# Reading a nanobody interface, edit by edit

The target was a DUF306 domain-containing protein from Flavobacterium.

Target sequence: MKKIIAIFSITAIALTGCRSAKATQPMDLLTANVWELSSINGKAVDAASNRNGLPTASFNTELKISGNGGCNTYSGSYNLNEDGGINISQIMSTKMFCEGSIENEYFKELGKVNMAKIYKNKLTLMEGVEERLVFVPKK

Starting nanobody, numbered sequentially along the chain: EVQLVESGGGLVQPGRSLTLSCAASGSISGGYLLGWYRQAPGKQRELVAAIVRGRTSYADSVKGRFTISRDNAKNSIYLQMNSLRPEDTALYYCARERLLLGDESYWGQGTQVTVSS

The predicted pose of the binder on its target:
């Protein structure tokens, strides 16, 4: 009986250790959501002010980004370092005109960012230390 | 859990220098952003200097005056602040952030820097 209890305790410790071996990967959080823009260059955005829709970003495991820029749908490519270095490139979009859209500013900032941070369910895309685009998960 | 403890703040005259230190209880090596934030009264906290994989970045307001560095053997992060201005008056925090892994960011308690004549 005492030997069985000792073996069982060792096994339980080993199972706990195995759980930690499958750590969350940097891509997991980035690709887990459709991200909806909540601010751009420190200015809050909201649906009342953006009647054609808020910009969105979706990242996939094939290193593609897609979404809506506030007017047009877009797609592009991204690279991601595990340290949060990001580059977004080759942005292509449909070419509709929407009066008052923030789309041109959004695409401009997307092309400038080089750092990504995810904290408390927010995605922040940065240029150096400057926060350019802040997203929240789209429901 | 990682603890970060800042020191080296104080009252200084404009044009002078200070060095802030941040001692970490855990490793600062690897995939972390090592940063100095500051918060002035009535303002939002801002990132003013950062290191990621040996690359440094600075807010425009401090470029050429501030230098961030680290010492991995001492688990310490430093901020050299030269040519201090009254606008640099703030509570300065060091941080170790795991940029894409959300819940693994840690902050110090802050050290006050006051620049006035």
């Amino acid at each position: 009986m005492k030997k069985i209890i000792a073996i069982f305790s060792i096994t339980a410790i080993a199972l706990t250790g195995c759980r930690s071996a499958k750590a969350t990967q940097p891509m997991d959080l980035l690709t887990a959501n459709v991200w909806e823009l909540s601010s751009i260059n420190g200015k809050a955005v909201d649906a009342a002010s953006n009647r054609n829709g808020l910009p969105t970003a979706s990242f996939n495991t094939e290193l593609k980004i897609s979404g809506n820029g506030g007017c047009n749908t877009y797609s592009g490519s991204y690279n991601l370092n595990e340290d949060g270095g990001i580059n977004i490139s080759q942005i292509m979009s449909t070419k509709m005109f929407c009066e008052g859209s923030i789309e041109n500013e959004y695409f401009k900032e997307l092309g400038k960012v080089n750092m990504a941070k995810i904290y408390k369910n927010k995605l922040t895309l940065m240029e150096g230390v400057e926060e350019r685009l802040v997203f929240v998960p789209k429901k | 859990e990682v603890q970060l403890v800042e020191s080296g703040g104080g009252l200084v005259q404009p044009g002078r220098s200070l060095t802030l230190s941040c001692a970490a209880s855990g490793s600062i090596s690897g995939g972390y952003l090592l940063g100095w934030y500051r918060q002035a009264p009535g303002k939002q906290r801002e990132l003013v200097a950062a290191i990621v994989r040996g690359r440094t970045s600075y807010a425009d307001s401090v470029k050429g005056r501030f230098t961030i560095s680290r010492d991995n053997a001492k688990n310490s992060i430093y901020l050299q602040m030269n040519s201090l201005r009254p606008e640099d008056t703030a509570l300065y925090y060091c941080a170790r952030e795991r940029l894409l892994l959300g819940d693994e960011s840690y902050w110090g308690q802050g050290t006050q820097v006051t620049v006035s004549s």

All structures and binding outcomes described here were computed, not measured.

## The CDR3 and CDR2 loops

The first variant combined L100I and S105D in the nanobody's CDR3, and predicted affinity fell. L100 had nestled among target residues P26, L80, G84, A116 and I118, while S105 had no regular partner. The edited nanobody could not be placed reliably on the target. Isoleucine branches closer to the backbone than leucine and may have fitted this largely nonpolar pocket less well, but the added negative charge could also have contributed. The starting design remained the template, the running best on which each variant was built.

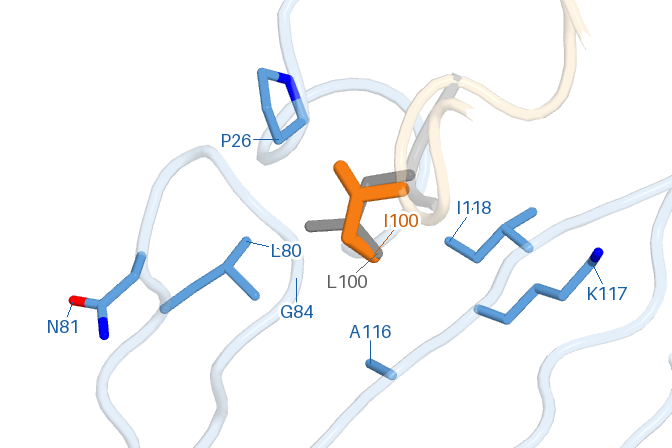
L100I is shown with the old side chain in gray, the new one in orange, and target residues including P26, L80 and I118 in blue. Dashes in these pictures mark polar contacts in a single prediction; a bond that most other predictions lack is treated as absent in the text.

Pairing V52M in CDR2 with E97Y in CDR3 came out behind in the prediction. V52 had rested against the target's M115, and E97 had formed a salt bridge with its K117. Tyrosine lacks the charge for that bridge, and methionine needs more room than valine. With no dependable model of the new complex, either explanation remained possible.

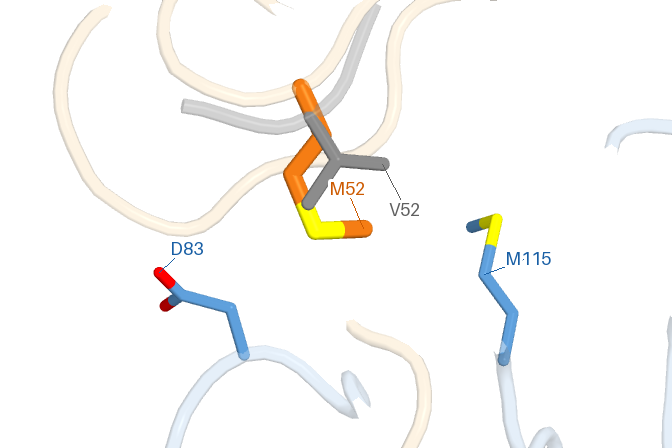
V52M is shown beside target residues D83 and M115.

With V52L and Y58F, both in CDR2, predicted affinity rose. L52 kept the contact with target M115, while F58, like the tyrosine before it, only grazed target V129. Elsewhere, nanobody L33 joined in against M115, and nanobody L101 reached target L29. The larger leucine may have filled out a hydrophobic cluster around the methionine, although its effect was not separated from that of Y58F. Both edits entered the template.

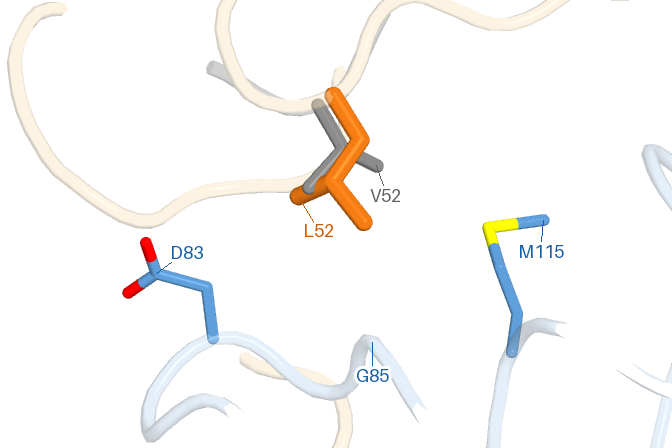
V52L appears with target residues D83, G85 and M115.

## Along CDR3

The single CDR3 edit L99I made the modelled interaction much weaker. L99 had lain against target G84 and K117, with its backbone hydrogen-bonded to the backbone of target I118. No convincing placement emerged for the isoleucine variant. Since the two side chains are isomers, the loss suggests that shape mattered here beyond simple hydrophobicity.

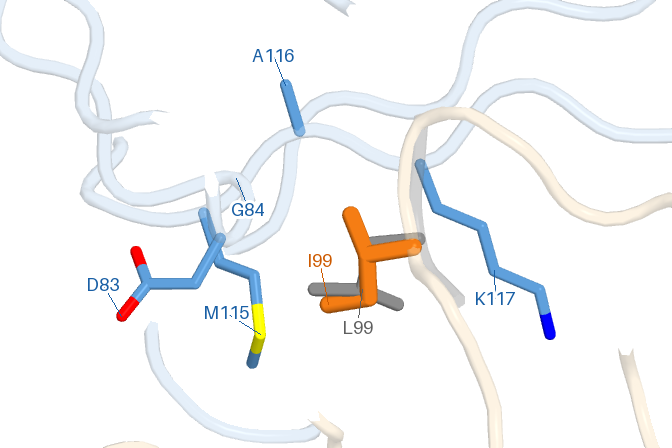
L99I is shown near target residues G84, M115 and K117.

Next came L100K with L101T, and predicted affinity fell sharply. L100 had occupied the target pocket around P26, L80 and I118, and L101 had covered target T24 and L29. The new contacts could not be read with confidence. Burying a lysine's charge is generally costly, and threonine offers less nonpolar surface than leucine, so both edits were plausible causes.

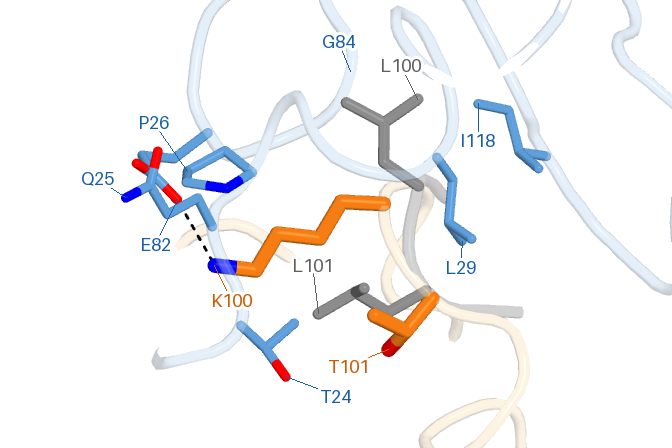
L100K and L101T are drawn with target residues including T24, P26, L29 and I118.

E104Q, further along CDR3, came out ahead in the prediction. Neither glutamate nor glutamine made lasting contact with the target, though nanobody L101 gained a contact with target Q25. Removing a negative charge might have altered the loop's preferred shape or its electrostatics, but the contacts offered no direct explanation. The edit was carried forward.

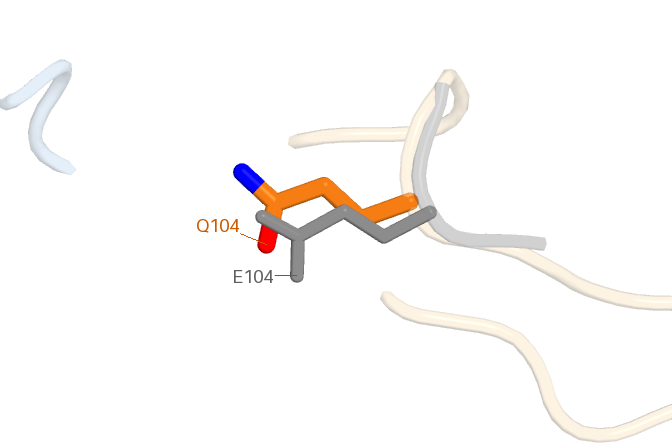
E104Q is shown with no target residue close enough to be drawn.

A variant carrying the CDR2 reversion L52V along with L100P had far lower predicted affinity. L52 had by now touched both D83 and M115 on the target, whereas valine reached only M115, and nanobody L33 lost its contact there. Proline retained target P26 and G84 but gave up packing against L80, A116 and I118. It formed a backbone hydrogen bond with I118, while neighbouring L99 lost its own, along with its G84 contact. A salt bridge from nanobody E97 to target K117 and a contact from nanobody D103 to target Y119 appeared, but evidently did not compensate.

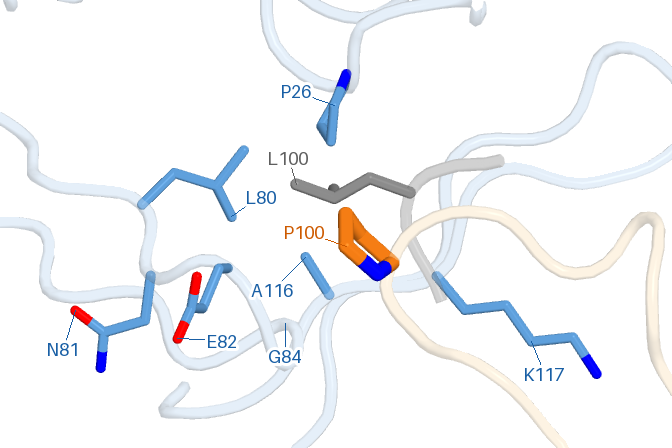
L100P is shown among target residues including P26, L80, G84 and A116.

L100Y, made alone, was expected to hurt binding badly. The leucine's fit among target P26, L80, G84, A116 and I118 gave way to a complex of uncertain geometry. A rigid aromatic ring with a polar tip was probably too much for a pocket that accommodated leucine.

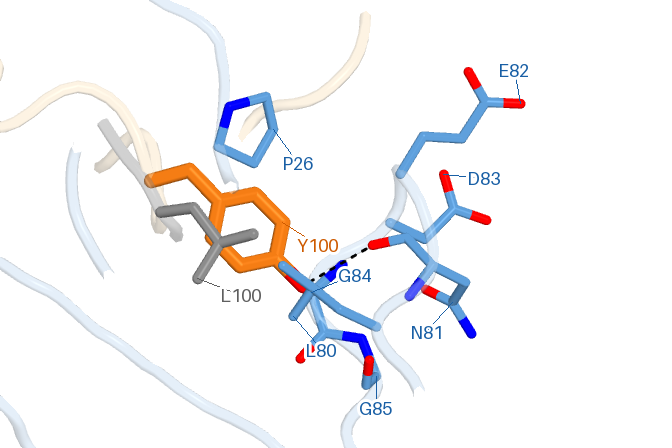
L100Y appears with target residues including P26, L80 and G84.

With L99R, the nanobody came out far behind in the prediction. Arginine preserved the backbone hydrogen bond to target I118 and the contact with K117, but traded G84 for D83. Although that aspartate offered an opposite charge, no salt bridge was seen. Losing the close fit against G84 and placing a positive charge beside the target's lysine may both have been costly.

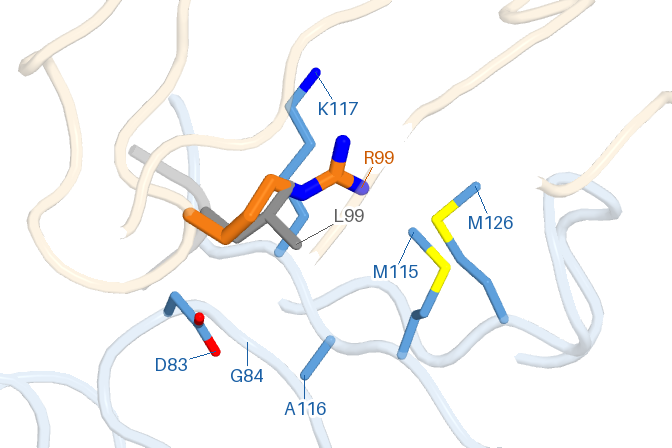
L99R is drawn with target residues including D83, G84 and K117.

## Around the target's D83 and M115

In CDR1, G31I made the modelled interaction stronger. Glycine, which has no side chain, had scarcely reached target D83, whereas isoleucine settled against it. Nanobody L99 also gained target M115, and framework residue W107 met target Y119, while L101 let go of target Q25. The added bulk probably filled spare space, since even a charged residue such as aspartate has carbon atoms to pack against. G31I became part of the template.

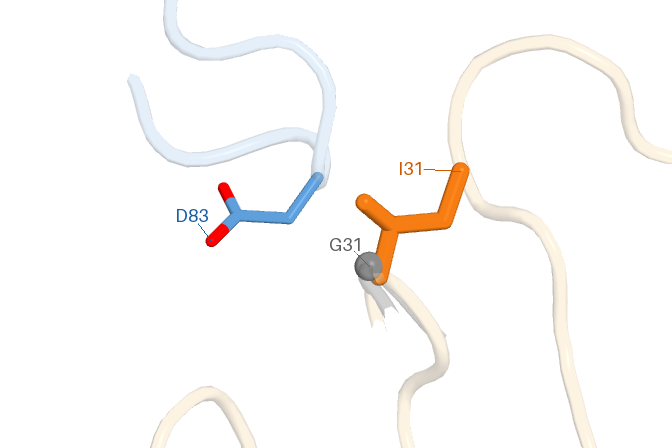
G31I is shown next to target residue D83.

Back in CDR3, L99V lowered predicted affinity greatly. The template's leucine now spanned target G84, M115 and K117, and the valine variant had no trustworthy bound arrangement. Valine is shorter and, like isoleucine, branches next to the backbone, so it may have failed to cover that surface while keeping the hydrogen bond to target I118.

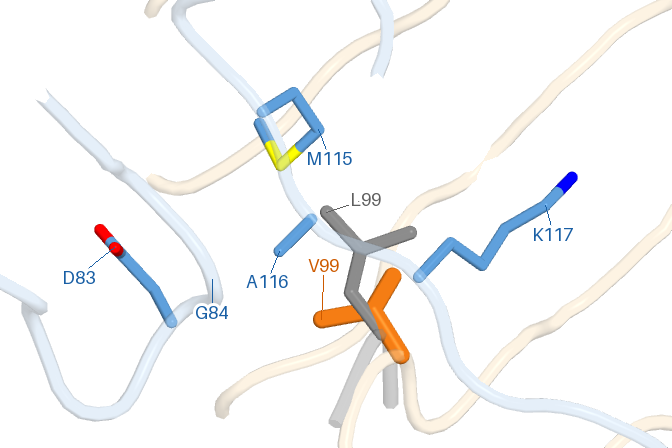
L99V appears beside target residues including G84, M115 and K117.

Combining I31K in CDR1 with S57Y in CDR2 left predicted affinity about the same. Lysine only brushed target D83, despite their opposite charges. Tyrosine kept the serine's contact with target G128 and added M115, while nanobody L99 exchanged M115 for D83. Gains and losses may have cancelled, or neither edit may have mattered much. The template stayed as it was.

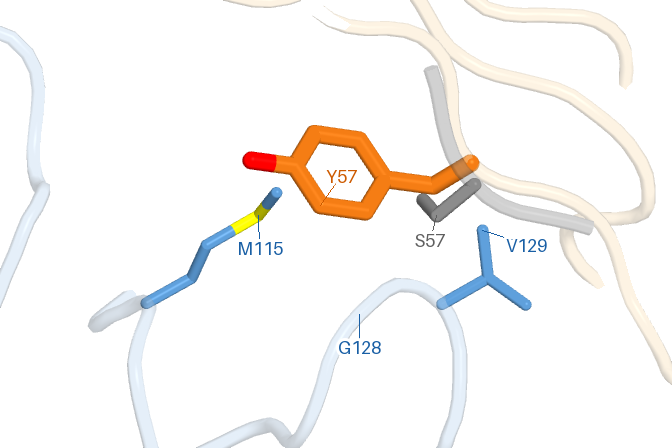
S57Y is shown with target residues M115, G128 and V129.

The modelled interaction became far weaker with L99Q. Nothing reliable could be said about what replaced the leucine's contacts with target G84, M115 and K117. Glutamine does not branch near the backbone, but its amide needs hydrogen-bonding partners, which this snug site may not have supplied.

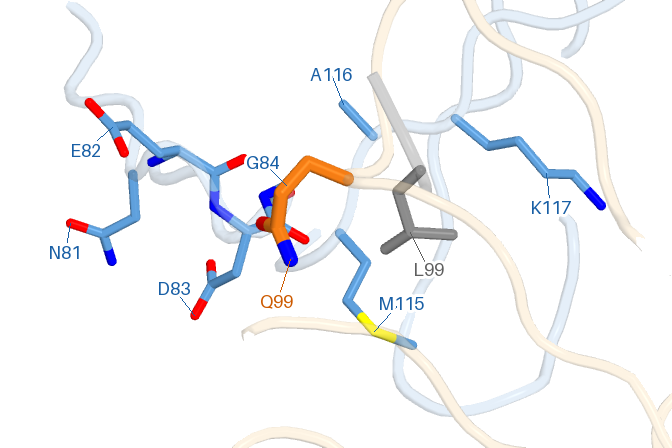
The L99Q variant is laid onto the template's pose, near target residues G84, M115 and K117.

## CDR3 and its neighbours

L100P was then made by itself and came out far behind in the prediction. Proline touched target P26, L80 and G84 but no longer packed against A116 or I118. Again it took over the backbone hydrogen bond to I118 from L99, which also lost G84, and nanobody L33 parted from target M115. A new salt bridge from nanobody R53 to target E82 and a hydrogen bond from nanobody D60 to target E130 did not make up the difference. Proline alone was therefore enough for a large loss, probably by underfilling the pocket and bending the loop.

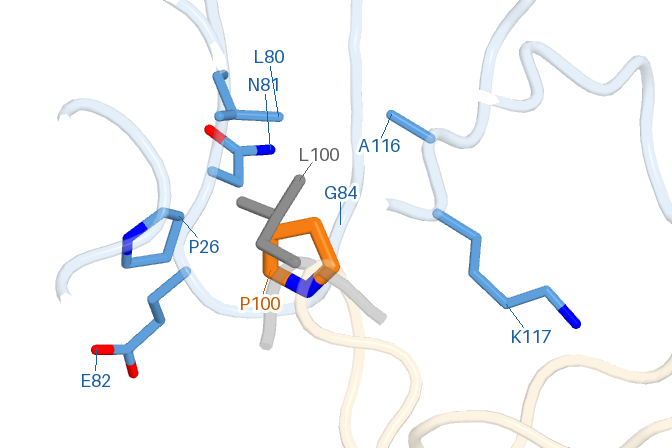
L100P is drawn with target residues including P26, L80, E82 and A116.

Another CDR3 edit, D103V, was expected to hurt binding considerably. Both side chains made only glancing contact with target Y119. Nanobody R53 stopped packing against target D83, and L101 lost target L29, while nanobody D60 gained a hydrogen bond to target E130. The local contacts did not explain so large a drop, though the aspartate may have helped maintain the loop's shape.

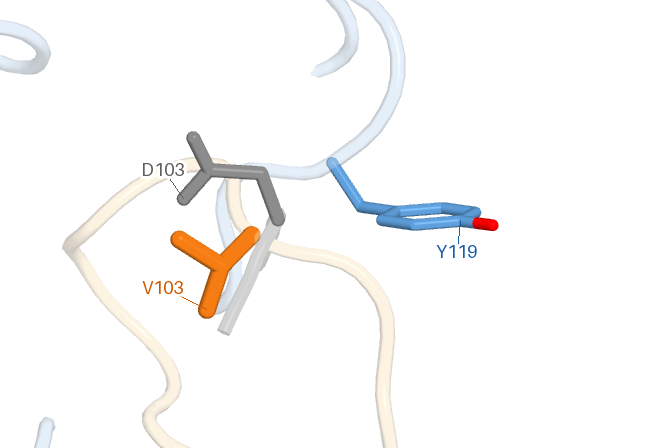
D103V is shown beside target residue Y119.

When E97V and L99I were combined, predicted affinity fell steeply. Both original residues had engaged target K117, E97 through a salt bridge and L99 through packing, and the variant's position on the target was left unresolved. L99I had already been very costly on an earlier template, so this result could not reveal what the salt bridge was worth.

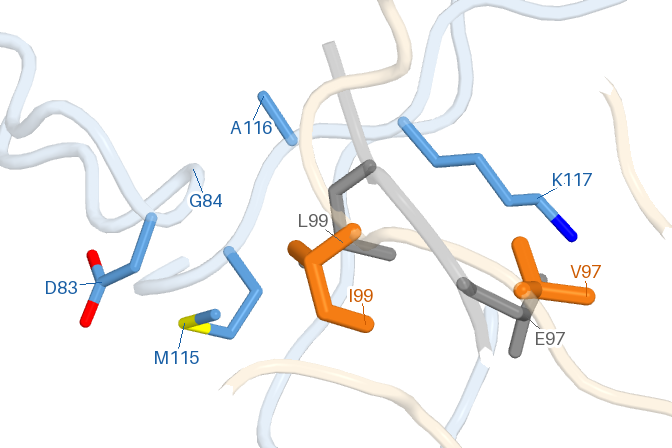
L99I and E97V appear with target residues including G84, M115 and K117.

A50M in CDR2, together with L99H, gave a much weaker modelled interaction. A50 had only skimmed target V129, whereas L99 had sat closely against target G84, M115 and K117. The new complex was too uncertain to interpret. A poor fit for histidine's flat, polar ring would agree with the other edits at position 99, but crowding by methionine could not be excluded.

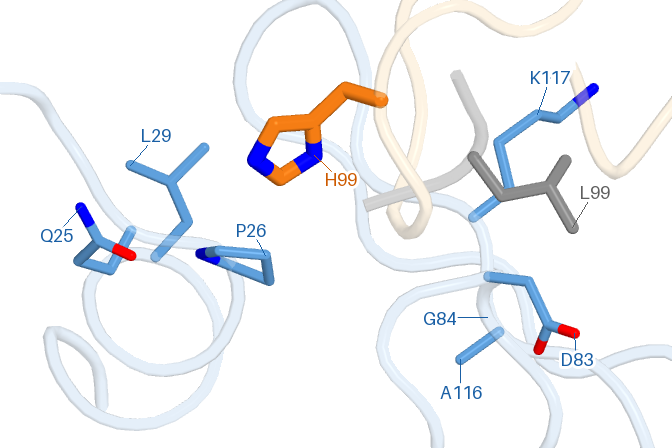
L99H is shown with the variant laid onto the template's pose, near target residues G84, A116 and K117.

For L52S in CDR2 with D103F in CDR3, predicted affinity was much lower. L52 had leaned on target D83 and M115, D103 had hardly met target Y119, and no clear binding geometry emerged after the edits. Serine would remove nonpolar bulk beside M115, while phenylalanine, like valine earlier, replaced the loop's aspartate with a hydrophobic group. Either could have driven the loss.

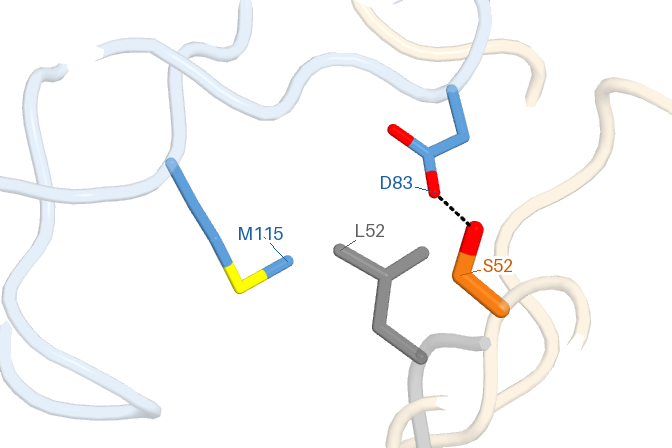
L52S is drawn with target residues D83 and M115.

## The interface as a whole

The best design carried G31I, V52L, Y58F and E104Q. Its predicted affinity was far higher than that of the starting nanobody, and its interface was modelled with confidence.

Final sequence: EVQLVESGGGLVQPGRSLTLSCAASGSISGIYLLGWYRQAPGKQRELVAAILRGRTSFADSVKGRFTISRDNAKNSIYLQMNSLRPEDTALYYCARERLLLGDQSYWGQGTQVTVSS

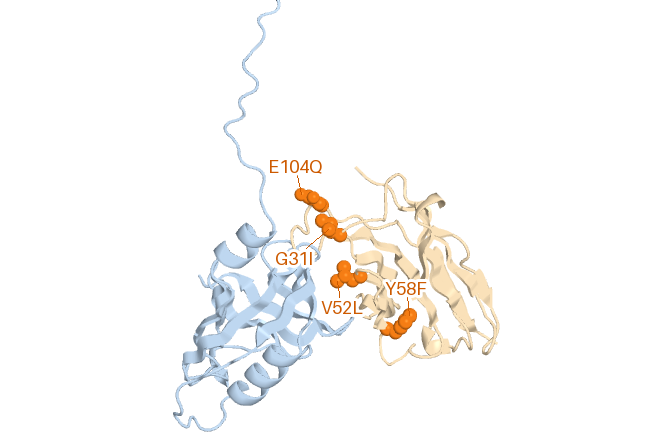
The whole final complex is shown with the target in pale blue, the nanobody in pale orange, and side chains that differ from the start as orange spheres.

Above all, the predictions favored leucines at nanobody positions 99 and 100. L99 covered target G84, M115 and K117, while L100 filled the pocket formed by target P26, L80, G84, A116 and I118. Backbone hydrogen bonds from L99 and G102 tied the loop to target I118, and L101 extended the nonpolar contact across target T24, P26 and L29.

Around that core, the favored design set aliphatic side chains at positions 31, 33 and 52 against the target's D83 and M115 patch. It paired nanobody R53 with target D83 and nanobody E97 with target K117, although neither salt bridge was tested alone. Nanobody L47, S57 and W107 added contacts with target V129, G128 and Y119, respectively. Away from close contact, the predictions preferred glutamine to glutamate at 104 and aspartate to valine at 103.

The predictions argued against side chains at 99 that are polar, charged or branched next to the backbone, against proline or tyrosine at 100, and against a hydrophobic replacement at 103. Paired edits also cast doubt on isoleucine or lysine at 100 and serine at 52. Overall, they favored leaving the CDR3 leucines intact and adding modest hydrophobic bulk from the neighbouring loops.